# Nanobody variants against a Bacteroidota RNA-binding protein

A glutamate set among leucines and valines marks the site examined here, a largely helical surface on an RNA-binding protein from Bacteroidota. All structures and effects on binding were computed, and none was measured.

Target sequence: MRRSNTQSLSEVLKQYIEENRMERKLKEVDIVQGWENLLGKTIARYTRNIYIRNRILYVEITSAVVKNELFLMREEICRRINENAGDEMITRIVFK

Starting nanobody sequence: EVQLVESGGGLVQAGGSLRLSCVASGINFKYSILAWYRQPPGNERDWVATILSRYIDYADSVKGRFTVSRDNAKNTLYLQMNSLEPEDTATYYCWDHFHLIWGQGTLVTVSS

A model of the two together, with the target as the first chain:
Amino acid sequence: MRRSNTQSLSEVLKQYIEENRMERKLKEVDIVQGWENLLGKTIARYTRNIYIRNRILYVEITSAVVKNELFLMREEICRRINENAGDEMITRIVFK
Amino acid sequence: EVQLVESGGGLVQAGGSLRLSCVASGINFKYSILAWYRQPPGNERDWVATILSRYIDYADSVKGRFTVSRDNAKNTLYLQMNSLEPEDTATYYCWDHFHLIWGQGTLVTVSS
């Protein structure tokens, strides 16, 4: 029996898992980098740090007024982020 | 179906005032990030103001002369423009960040 351009079942599953991990990592980068495009320059101006950890989007906002306004909108923002990504990438947003 | 419709544009003399309206339908108006933009003839669209629920940010060029307000019961965003100058001549648009949609625009012409 000859293998040419063929992977074992174990190798196929391992490659599939790794590709899925990479795809999710790329989508996370897109979410972080796309924050300004989604919410606009006014919000981006007050955003000091933004990252995803354990499916939670953490956003550091330097204005207490803007932070409170975004907190009120957090469910809609979360929904729009996932819709734009085409996947349930985050489960909630934490403003700090 | 999401739609934004601007109105209230027209011809006004320098120093005059004008109020623009943007009626929104098909959106969660209270929890949207909305904005006013304007496009002077032959130029790119310029940011005028952004409104969150209660927070409003203005471009420096209009601060003190323009006031944004809204009526959540009517799903309407307003732009009150005072002390108009010829440089304010433009087509004015409202924008919804969450739905990525523009209105048709309303033309404001300020004569010298």

Residues are numbered sequentially along each chain, not by an antibody scheme. Every swap was made in the binder, on the best design so far.

## H97Q

Binder H97, in CDR3, had no assignable contacts because the starting design could not be placed reliably on the target. As long as H97Q was included, the binder was predicted to outbind the starting design by a wide margin, and the swap was kept. Q97 hydrogen-bonded to the backbone of target N37 and lay against L39 and G40. Its flexible amide probably reached that backbone more readily than a histidine ring could.

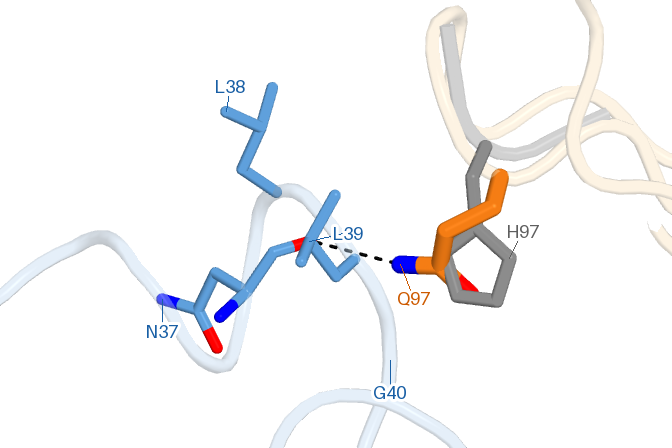
H97Q beside target N37, L38, L39 and G40, with the old side chain gray, the new one orange and target residues blue. Throughout, dashed lines are the polar contacts of just the one model drawn; the text follows the consensus of the predictions, so the two can differ.

## S53N

Binder S53, in CDR2, hydrogen-bonded through the backbone to target E69. After S53N, predicted affinity held about level, and the swap was not kept. N53 bonded to E69 and rested against it, but binder Y31 and I33 lost contact with target L72 and M73, respectively. Gains and losses may have cancelled.

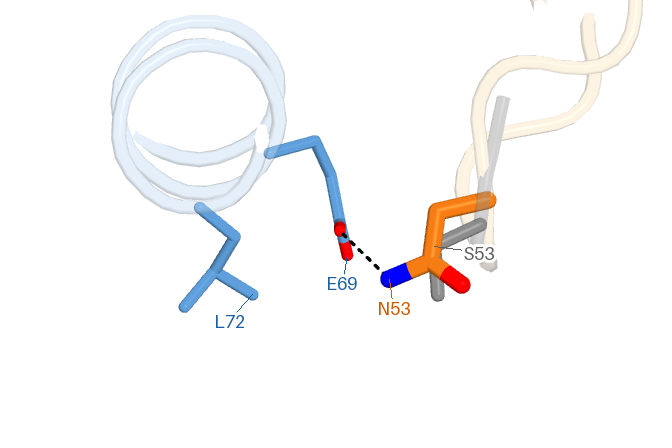
S53N with target E69 and L72.

## Y31K, I56T and L100K

Binder Y31, in CDR1, covered target L72 and M73. I56, in CDR2, had no lasting contact, and L100, in CDR3, only grazed target N37. The triple variant looked like a worse binder in the model and was dropped. K31 merely brushed target L72 and E76, T56 remained unengaged, and K100 hydrogen-bonded to the N37 backbone. Losing the ring may have outweighed that bond, though the swaps were not separated here.

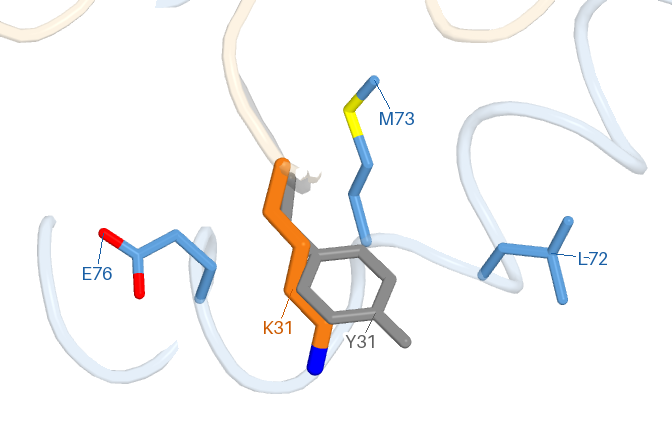
Y31K with target L72, M73 and E76.

## H99R

Binder H99, in CDR3, lightly touched target R80. With H99R, the binder likely ranked below the best design so far in predicted affinity, and histidine stayed. R99 put a positive charge near R80, while binder Y31 and F98 lost hydrophobic contacts. Repulsion plausibly disturbed this edge of the interface.

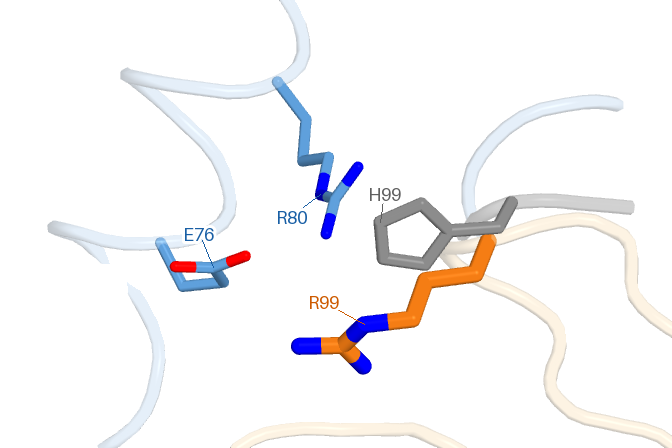
H99R with target E76 and R80.

## Y31K

Binder Y31, resting on target L72 and M73, was next swapped alone. The variant was predicted to underperform the best design so far by a large margin and was discarded. K31 only skimmed those residues, and binder W47, T50 and Y55 lost contacts with target T42 or I43. Lysine apparently could not replace the ring's broad nonpolar face. The milder loss in the triple variant suggested some compensation from I56T, L100K or both.

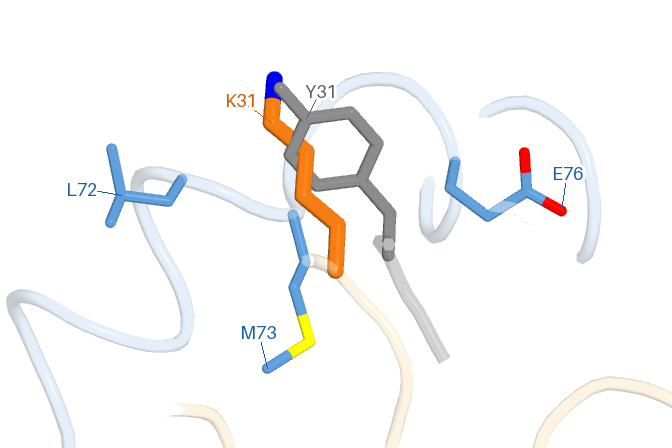
Y31K with target L72, M73 and E76.

## S53R, D57E and H99R

Binder S53 had its backbone bond to target E69, D57 in CDR2 formed a salt bridge with target R45, and H99 grazed target R80. As a result of the three swaps, predicted affinity increased, and this variant became the best design so far.

R53 formed a salt bridge with target E69 and lay along L72 and M73, which binder Y31 no longer covered. The longer E57 kept the R45 bridge, reached target T42 and hydrogen-bonded to Y46. R99 still faced a like charge. Since H99R alone had been unfavorable, the gain probably came from one or both CDR2 swaps.

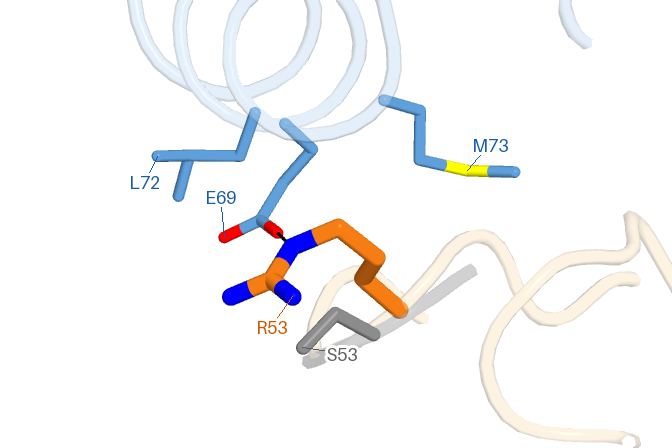
S53R with target E69, L72 and M73.

## L100Q

Binder L100 made only glancing contact with target N37. The L100Q variant looked like neither a better nor a worse binder in the model, so leucine remained. Q100 touched N37 just as lightly, which suggested a peripheral position.

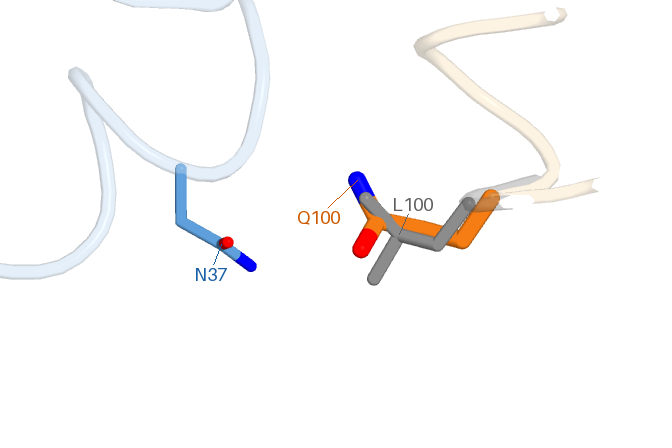
L100Q with target N37.

## I33V, R53N and E57D

Binder I33, in CDR1, rested on target L39. R53 spanned target E69, L72 and M73, and E57 engaged T42, R45 and Y46. With these swaps, the binder likely ranked far below the best design so far in predicted affinity, and none was kept. V33 only brushed target L39 and I43, N53 contacted E69 alone, and D57 retained just the R45 bridge. Each side chain was shorter, so lost reach was a plausible cause, but the blame could not be divided.

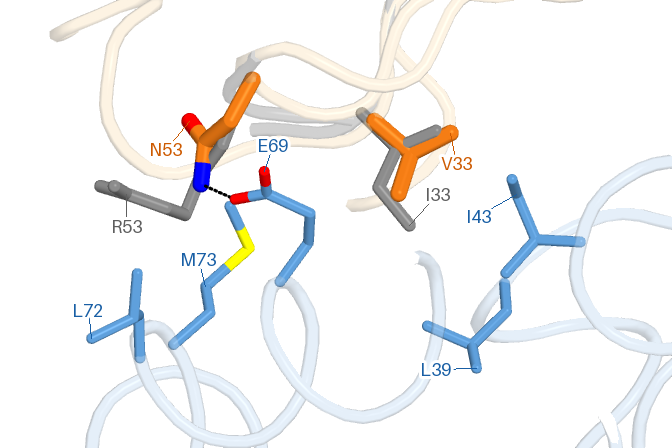
R53N and I33V with target L39, I43, E69, L72 and M73.

## Y55T

Binder Y55, in CDR2, lay against target I43, V65 and V66 and hydrogen-bonded to Y46. Carrying Y55T, the binder was predicted to underperform the best design so far, and tyrosine stayed. T55 kept V65 and bonded to target E69 but gave up I43, V66 and Y46. The new polar contacts apparently did not repay the loss of the ring.

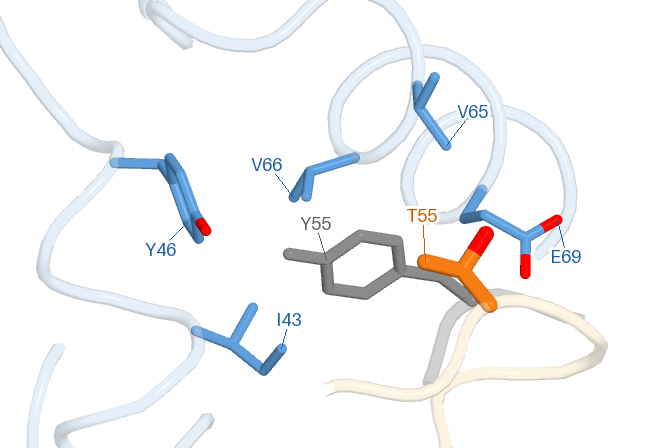
Y55T with target I43, Y46, V65, V66 and E69.

## S32W

Binder S32, in CDR1, just reached target M73. As a result of S32W, predicted affinity decreased, and the swap was dropped. W32 found no stable partner on the target. The contacts did not explain the loss, although the bulky ring may have disturbed the loop.

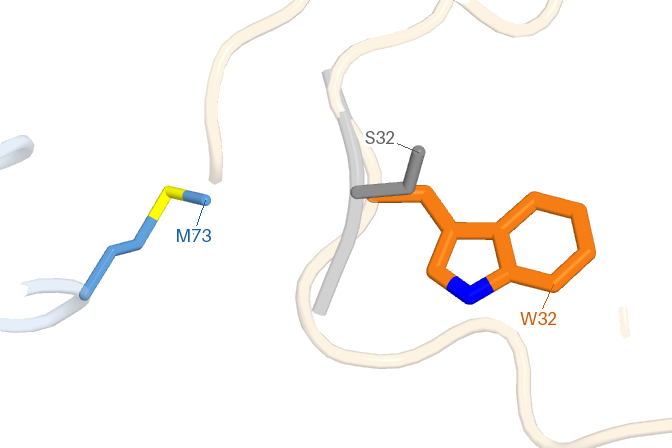
S32W with target M73.

## Q97Y

Binder Q97 bonded to the backbone of target N37 and lay against L39 and G40. The Q97Y variant looked like a weaker binder in the model and was not kept. Y97 preserved the L39 and G40 contacts but not the hydrogen bond, supporting the inference that the amide contributed more than bulk.

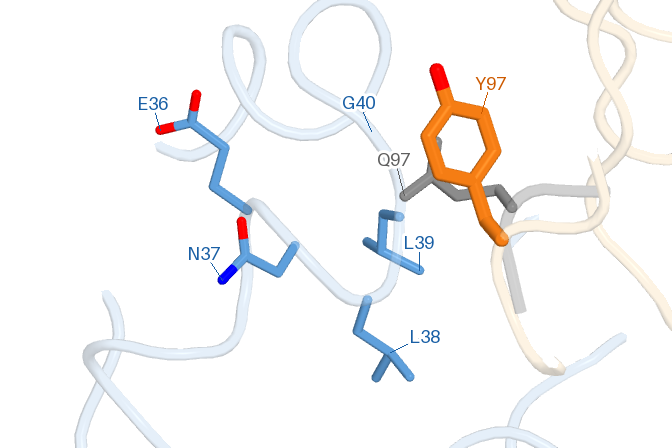
Q97Y with target N37, L38, L39 and G40.

## L100E

Binder L100 again began in slight contact with target N37. With L100E, the binder likely ranked alongside the best design so far in predicted affinity, and the swap was not adopted. E100 had no persistent target contact, while binder F98 gained one with target I77. The charge was probably tolerated because it lay outside the interface.

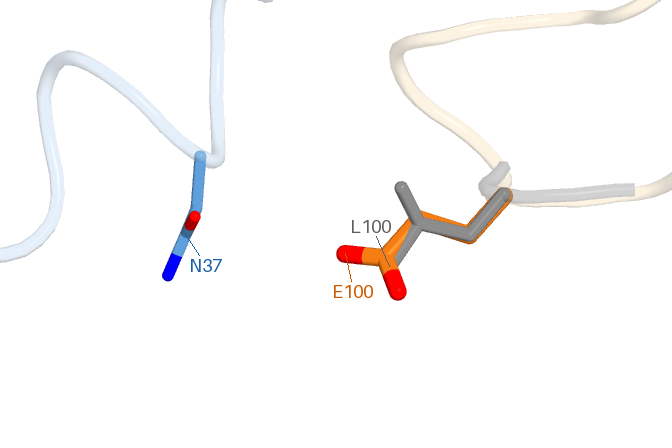
L100E with target N37.

## L52H

Binder L52, in CDR2, sat among target I43, E69, L70 and M73. With L52H included, the binder was predicted to fall far short of the best design so far, and leucine was retained. The variant could not be placed reliably, so no new contacts were assigned. A rigid, polar imidazole probably fitted poorly into this mostly hydrophobic patch.

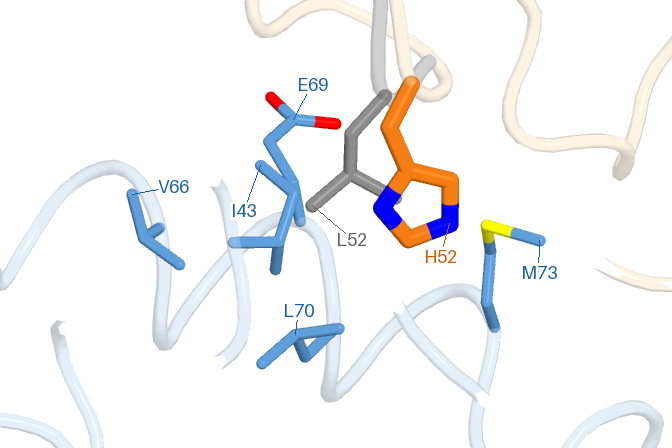
L52H laid onto the earlier design's pose, with target I43, V66, E69, L70 and M73.

## R53Y

Binder R53 paired with target E69 and stretched across L72 and M73. As a result of R53Y, predicted affinity decreased sharply, and arginine stayed. Y53 made only a backbone hydrogen bond to E69, as serine had. This single swap suggested that the position rewarded a positive charge on a long, flexible chain, which size alone could not replace.

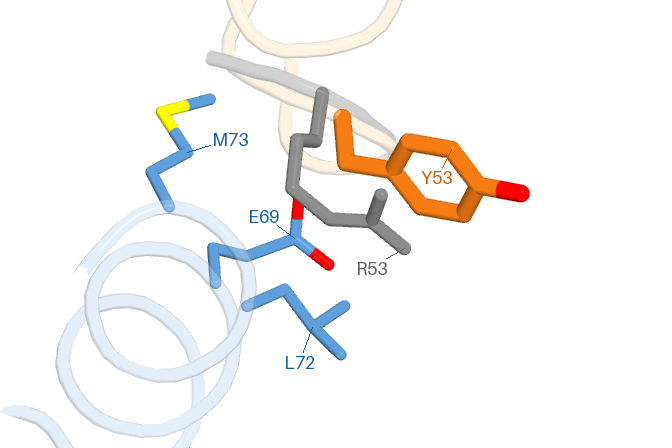
R53Y with target E69, L72 and M73.

## S32R

Binder S32 had only its faint contact with target M73. The S32R variant looked like a worse binder in the model and was set aside. R32 touched M73 no more firmly, and binder F98 lost contact with target E76. As with tryptophan, a large side chain added nothing and may have unsettled its neighbors.

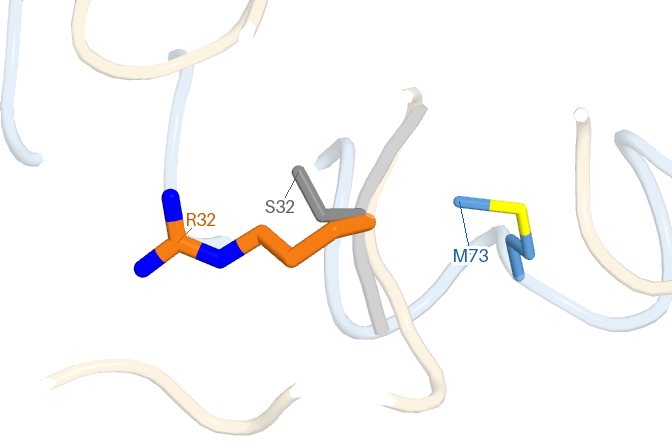
S32R with target M73.

## Y55E

Binder Y55 covered target I43, V65 and V66 and bonded to Y46. With Y55E, the binder likely ranked far below the best design so far in predicted affinity, and the swap was discarded. E55 lay against only target V65 and E69. Besides removing the ring, it put a carboxylate beside another, which may explain why it fared worse than threonine.

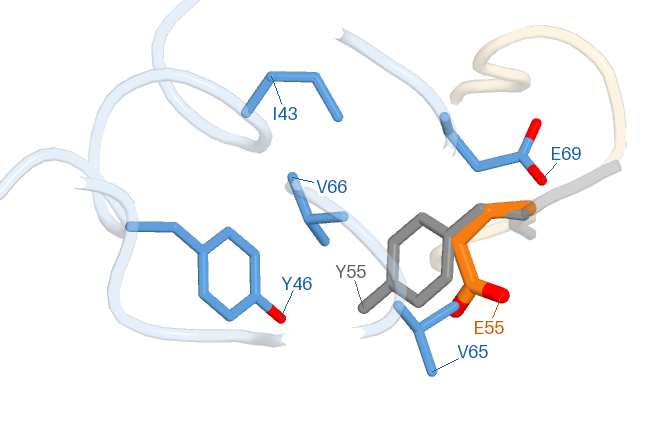
Y55E with target I43, Y46, V65, V66 and E69.

## Y55I

The same binder tyrosine, with its nonpolar contacts and its bond to target Y46, was swapped for isoleucine. The binder was then predicted to underperform the best design so far, and Y55 remained. I55 touched target V65, V66 and E69 but missed I43 and Y46. Hydrophobicity alone seemed insufficient without the ring's reach and its hydroxyl.

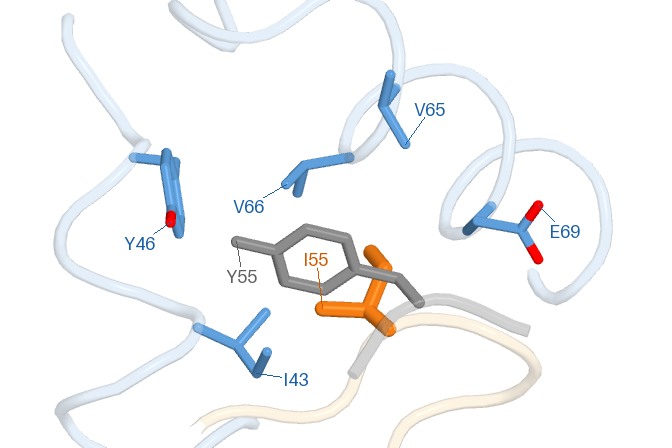
Y55I with target I43, Y46, V65, V66 and E69.

## F98R

Binder F98, in CDR3, lay against target L39, M73, E76 and R80. As a result of F98R, predicted affinity fell steeply, and the swap was dropped. No dependable binding position emerged. Arginine might have paired with E76, but it probably suffered from replacing a hydrophobic ring next to the positively charged R80.

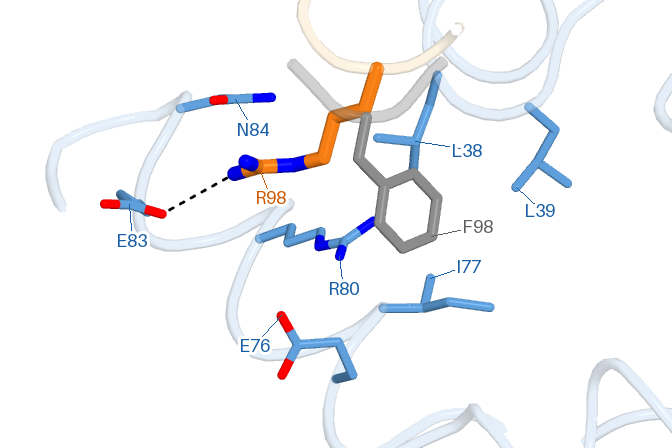
F98R with target L39, E76, I77 and R80.

## The final design

The best design overall carried S53R, D57E, H97Q and H99R. It had a confidently modelled interface and was predicted to bind far better than the starting nanobody.

Final sequence: EVQLVESGGGLVQAGGSLRLSCVASGINFKYSILAWYRQPPGNERDWVATILRRYIEYADSVKGRFTVSRDNAKNTLYLQMNSLEPEDTATYYCWDQFRLIWGQGTLVTVSS

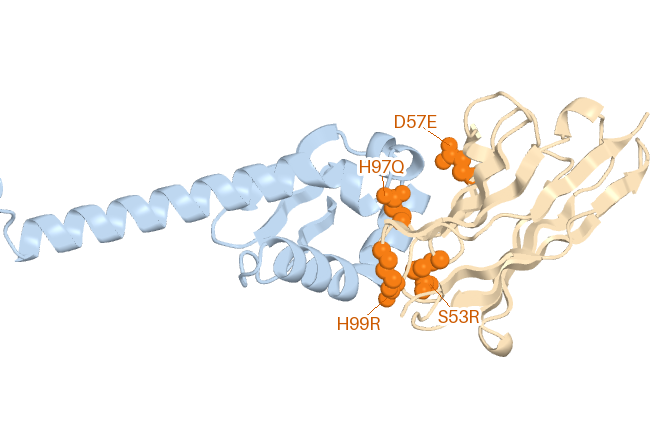
The whole final complex, with the target pale blue, the binder pale orange and side chains that differ from the start as orange spheres.

## What the target wants from a binder

The predictions favored nonpolar cover over the target's exposed helical faces. Binder L52 supplied an aliphatic side chain at target I43, L70 and M73, and F98 an aromatic ring at L39 and M73. Y55 combined a ring against I43, V65 and V66 with a hydrogen bond to Y46. Binder I33, W47 and T50 added contacts at target L39, T42 and I43. Tyrosine was also preferred to lysine at binder position 31, which finally rested on target E76.

Around this core, the predictions favored polar side chains long enough to reach their partners: binder R53 for target E69, Q97 for the N37 backbone and, though never tested alone, E57 for R45 and Y46. Binder position 100 tolerated neutral and acidic swaps.

The predictions disfavored histidine at binder position 52, arginine at 98, bulk at 32, and loss of the tyrosine at 55, especially to an acid near target E69. Positive charge near target R80 also appeared best avoided: binder R99 was carried along with other swaps and was unfavorable when tested alone.